# Mutations at a nanobody interface with a DUF4398 domain-containing protein

Target, a DUF4398 domain-containing protein from a Desulfobacteraceae bacterium: MLKEKTIRKFIGISVLTLSLLSGACASGTPPVAKISDVENAIVRARESTAMTYAPLDLKFAEEKLKEAKSLVAQKDYLSASQLLDEALIDAKLAEAKSRSEREKMQTAEMRESIDQMRKEIERKSQGQ

Starting binder, a 123-residue nanobody: QVQLVESGGGLVQAGGSLRLSCAASGFTISLNPSGWYRQAPGKEREFVAAISSSGRYIYYADSVKGRFTISRDNAKNTVYLQMNSLKPEDTAVYYCAVRRRTPGNPYYGRYYWGQGTQVTVSS

The site was largely helical. The binder's CDR1 and CDR2 gathered around target Phe60, with CDR2 reaching the charged Glu63, Lys64, Glu67 and Glu86. CDR3 and the framework covered target Ala54 to Asp57, and CDR3 also met Lys97. Numbering is sequential along each chain and follows no antibody scheme. All structures and outcomes were computed, and none was tested by experiment.

## The surface around target Phe60

In round 1, Y59S+Y107I+R110Q was likely a large setback, and the starting design remained the incumbent, the best design so far. Binder Tyr59 had lain against target Phe60, Glu63 and Lys64 and hydrogen-bonded to Glu67, whereas binder Tyr107 and Arg110 had only grazed the surface. Serine is too short to replace that ring, a plausible cause, but the mutations were not separated and the variant could not be placed reliably.

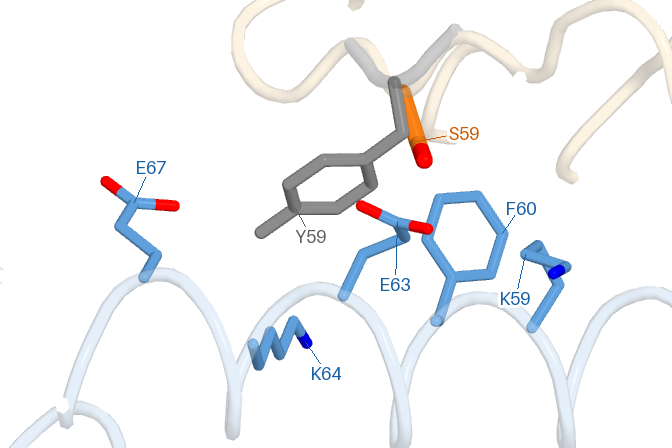
Y59S overlaid on the earlier pose near target Phe60, Glu63, Lys64 and Glu67, with the old side chain gray, the new one orange and target residues blue. Each close-up shows one of several predicted models, with close polar atoms joined by dashes; only those that persist from model to model count as bonds in the text.

In round 2 simulations, the P33N variant bound far more favorably than the incumbent and replaced it. Binder residue 33 rested against target Phe60 both before and after, so the contacts did not explain the gain. Asparagine may have suited CDR1 by lifting proline's backbone constraint or by adding a polar amide.

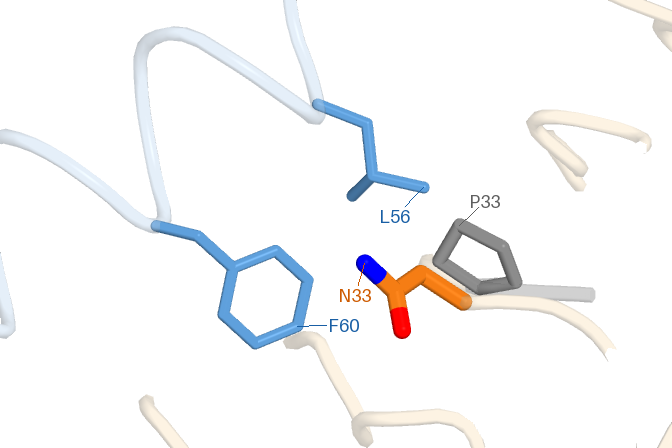
P33N beside target Leu56 and Phe60.

In round 3, N33G+S52R+Y57R left the predicted hold on the target much looser, and was discarded. Binder Gly33 kept little contact with target Phe60. Binder Arg52 formed a salt bridge with target Asp90 but sat near the positive Lys64, while binder Arg57 traded tyrosine's broad packing and hydrogen bond to target Glu86 for a salt bridge with Glu67. Binder Tyr59 also lost its bond to that glutamate. The new ion pairs apparently could not offset the combined disruption.

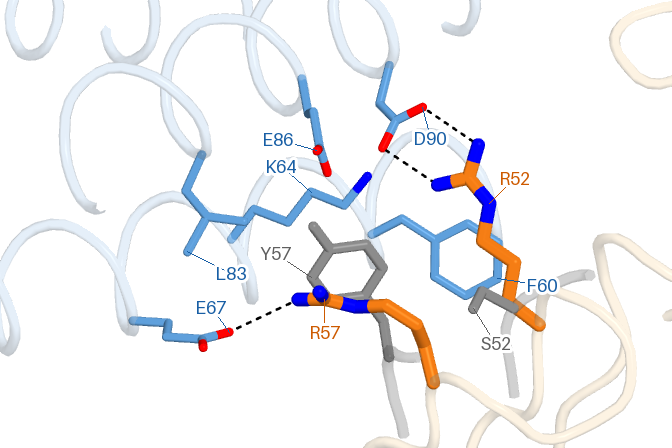
Y57R and S52R among target Phe60, Lys64, Glu67, Glu86 and Asp90.

## The turn at target Ala54 to Asp57

In round 4, Y111F was likely a setback and was not kept. Binder Tyr111 had hydrogen-bonded to the backbone of target Ala54, Leu56 and Asp57 and to the Asp57 side chain. Phenylalanine still touched target Pro55 and Leu56 but made none of these bonds, and binder Tyr37 and Gly109 lost their hydrogen bonds too. Since only a hydroxyl was removed, that group probably helped seat the binder on this turn.

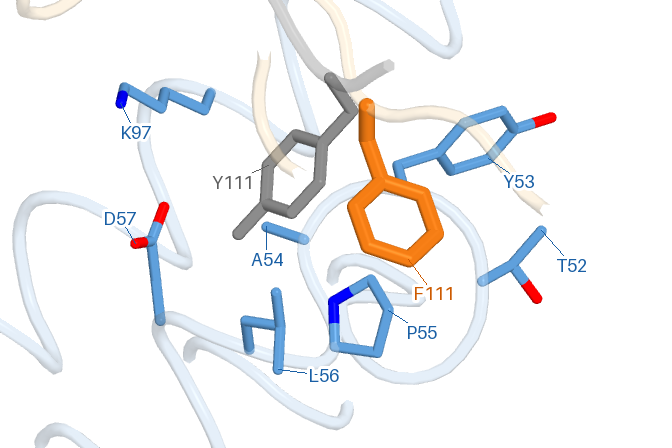
Y111F with target Ala54, Pro55, Leu56, Asp57 and Lys97.

Simulated in round 5, the N33V+Y111I variant bound far less favorably than the incumbent, which stood. No dependable complex emerged. Isoleucine could supply neither the ring nor the hydroxyl of binder Tyr111, although the valine replacing binder Asn33 beside target Phe60 may also have contributed.

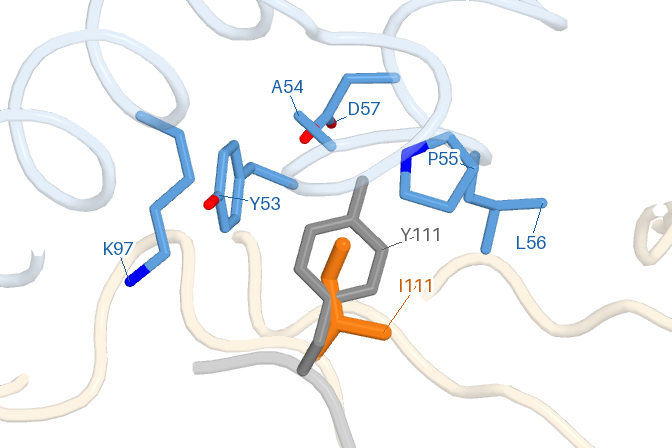
Y111I overlaid on the earlier pose, near target Ala54 to Asp57 and Lys97.

## CDR1, CDR2 and the helical face

In round 6, G35L+I51F+R110N left the modelled grip far looser and was dropped. Binder Gly35, Ile51 and Arg110 had only brushed target Leu56, Phe60 and Lys97, respectively. Larger side chains at 35 and 51 might have crowded the interface or the nanobody's own fold, but the variant's position was too uncertain to tell.

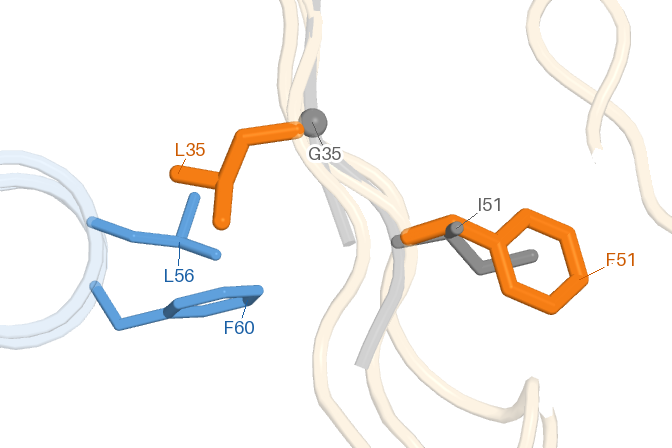
G35L and I51F overlaid on the earlier pose, near target Leu56 and Phe60.

In round 7, S34A+Y57R was likely an improvement, and both mutations were carried forward. Binder residue 34 stayed at the margin of target Leu56. Binder Arg57 gave up tyrosine's contacts with target Phe60 and Glu86, kept those with Lys64 and Leu83, and formed a salt bridge with Glu67. Unlike in round 3, binder Tyr59 retained its hydrogen bond. Arginine's long, positive side chain plausibly suited this partly acidic patch, but its effect was not separated from that of S34A.

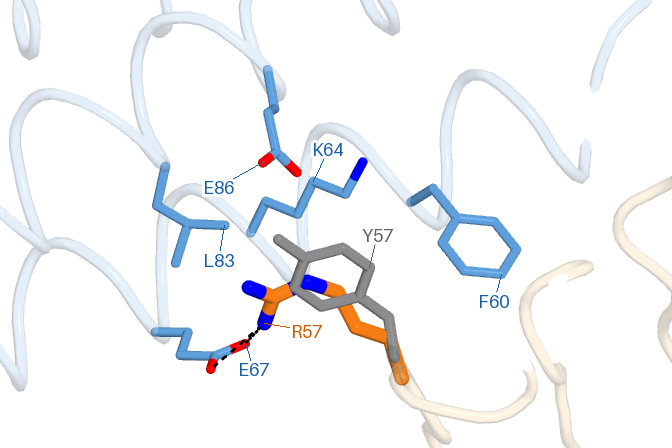
Y57R with target Phe60, Lys64, Glu67, Leu83 and Glu86.

In round 8, the G35R+G109S variant was computed to bind far less favorably than the incumbent and was set aside. It had no trustworthy placement. Binder Gly35 had lain close to target Leu56, and binder Gly109 had made a backbone hydrogen bond with target Lys97. Together with round 6, this suggested little room at binder position 35, though neither round isolated it.

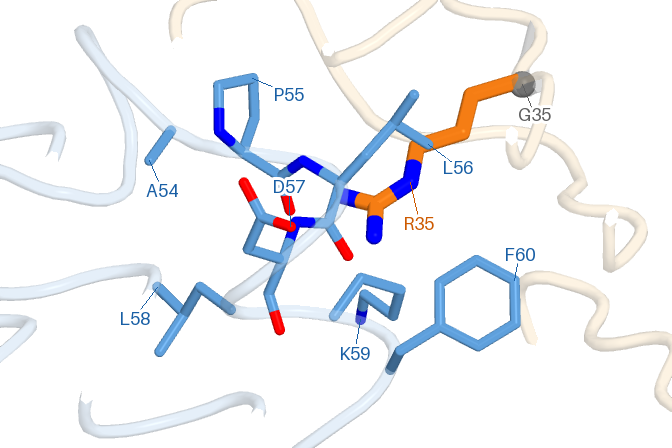
G35R overlaid on the earlier pose, beside target Ala54 to Phe60.

## CDR3 and the neighboring loops

In round 9, N33W+Y108L+Y111W left the predicted hold much looser, so the incumbent stayed. The binder adopted a different pose. Its Trp111 lay away from the turn, against target Glu86, Ile89 and Leu93, and hydrogen-bonded to Asp90. Binder Trp33 met target Lys97 instead of Phe60, and binder Leu108 reached target Lys64. The bulky indoles may not have fitted the original arrangement.

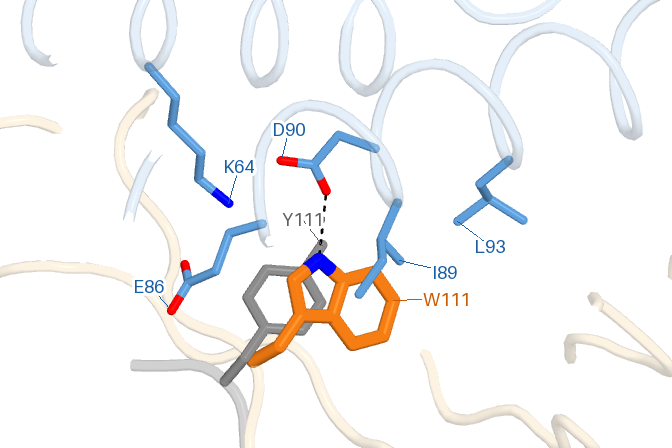
Y111W near target Glu86, Ile89, Asp90 and Leu93, with the old binder overlaid on the new pose.

In round 10, L31G+I58L+R100E was likely an improvement and became the incumbent. None of these positions made lasting contact with the target before or after. Elsewhere, binder Arg45 gained a hydrogen bond to the backbone of target Thr52, and binder Pro106 settled against target Leu93. The benefit therefore seemed indirect, perhaps arising from loop shape or overall charge.

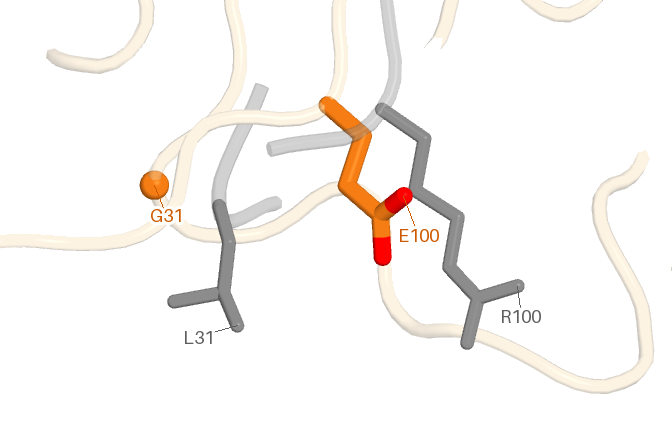
L31G and R100E, with no target residue close enough to draw.

In round 11 simulations, the Y59H+V98G+P106N variant bound far less favorably and was rejected. The pose shifted. Binder His59 still touched target Phe60 and Glu63 but no longer reached Glu67, and binder Asn106 lost proline's nonpolar contact with target Leu93. The salt bridge from binder Arg99 to target Asp57 also disappeared, possibly because the adjacent Gly98 loosened the base of CDR3. Any of these changes could have contributed.

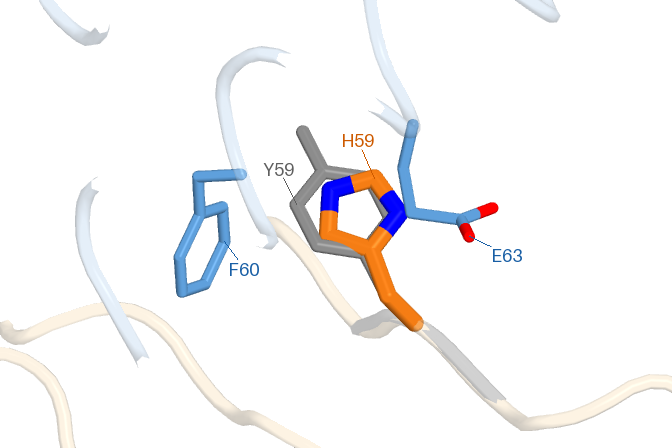
Y59H beside target Phe60 and Glu63, with the old binder overlaid on the new pose.

In round 12, G31L+N33P+R56S left the expected hold looser than the incumbent's and was not adopted. Binder residues 31 and 56 stayed clear of the target, and residue 33 stayed against target Phe60, so the contacts offered no explanation. A cost from restoring proline would agree with round 2.

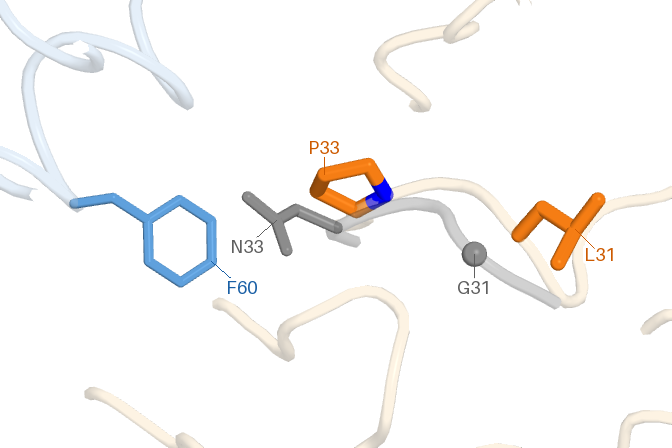
N33P and G31L, with target Phe60.

## The outer loop positions and the central turn

In round 13, L58I+T102S was likely a wash, and the incumbent was retained. Neither position engaged the target, although binder Arg99 gained a contact with target Leu56. Restoring binder Ile58 at no evident cost hinted that round 10 had owed more to its other mutations.

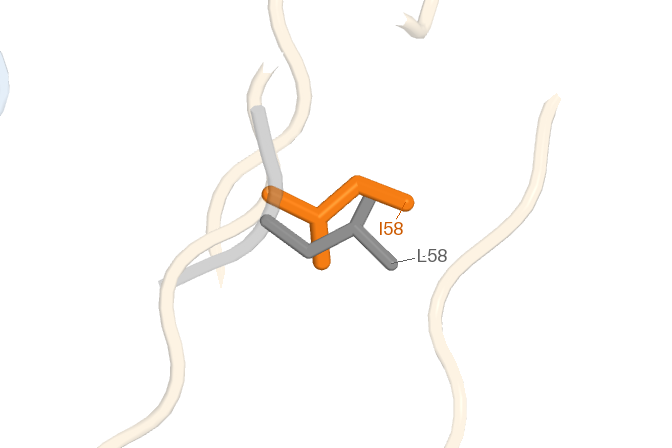
L58I, with no target residue within drawing range.

Modelled alone in round 14, T102S gave a variant that bound about as favorably as the incumbent, and it was not kept. Removing a methyl group from this noncontacting CDR3 residue appeared unimportant, making it unlikely that opposing effects had cancelled in round 13.

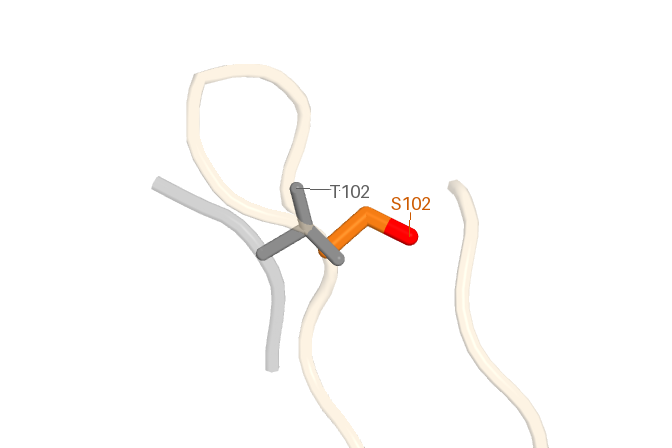
T102S, with no target residue near enough to show.

In round 15, Y111I left the predicted hold far looser and was discarded. Binder Ile111 touched only target Pro55, losing tyrosine's hydrogen bonds and its packing with Ala54, Leu56, Asp57 and Lys97. The contacts gained in round 10 vanished too. This mutation alone could thus have accounted for round 5, and its greater cost than Y111F suggested that the flat ring mattered as well as the hydroxyl.

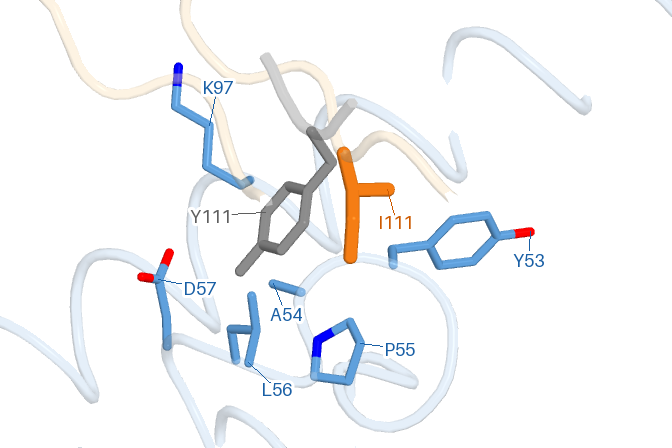
Y111I with target Tyr53 to Asp57 and Lys97.

In round 16, R56S+G104N was likely neutral, leaving the incumbent in place. Neither binder position had a persistent target partner in either form. Unless G104N masked its effect, R56S was probably not responsible for the setback in round 12.

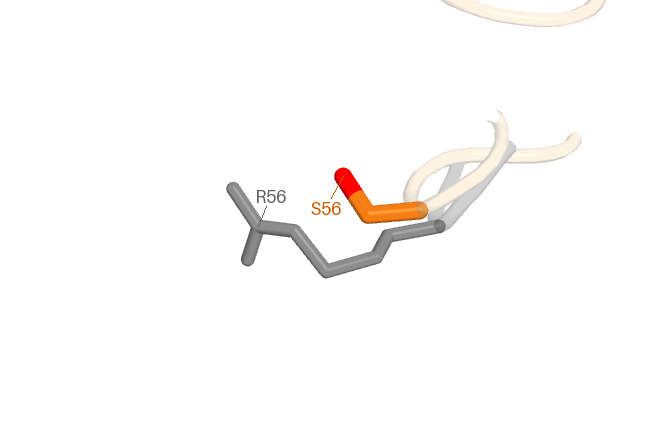
R56S, with no target residue close enough to include.

In round 17 simulations, the S53G variant bound about as favorably as the incumbent and did not replace it. Binder residue 53 remained off the interface, so its small polar side chain appeared dispensable.

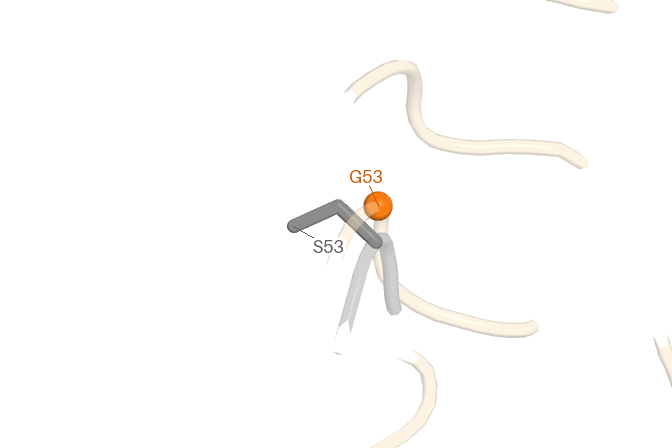
S53G, with no target residue near enough to draw.

## The whole interface

The best design was the incumbent from round 10, carrying L31G+P33N+S34A+Y57R+I58L+R100E. It was predicted to bind far more favorably than the starting nanobody, and its interface was modelled with confidence.

Final binder: QVQLVESGGGLVQAGGSLRLSCAASGFTISGNNAGWYRQAPGKEREFVAAISSSGRRLYYADSVKGRFTISRDNAKNTVYLQMNSLKPEDTAVYYCAVRERTPGNPYYGRYYWGQGTQVTVSS

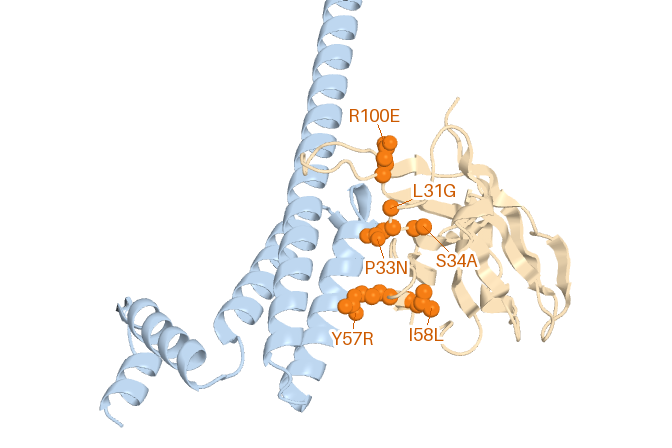
The final complex, with the target pale blue, the binder pale orange and side chains that differ from the start as orange spheres.

The predictions most clearly favored tyrosine at binder position 111, where its ring covered the target's Ala54 to Asp57 turn and its hydroxyl supplied hydrogen bonds. Around it, binder Tyr37 and Trp113 lay against target Pro55, binder Arg99 paired with target Asp57, and binder Pro106, Tyr107 and Gly109 met target Leu93, Ala96 and Lys97, though none was varied alone.

Beside target Phe60, the predictions favored asparagine over proline at binder position 33. Evidence from combined mutations also supported tyrosine at binder 59, spanning target Phe60 and Glu67, and arginine at binder 57, pairing with that glutamate, when introduced alongside S34A.

They disfavored replacing binder Tyr111 and, less conclusively, shortening Tyr59, enlarging Gly35, or gaining salt bridges at the expense of packing. Small changes at binder positions 53, 56, 58, 102 and 104 mattered little, but other mutations outside the contact surface improved predicted binding, so the loops supporting the interface also deserved attention.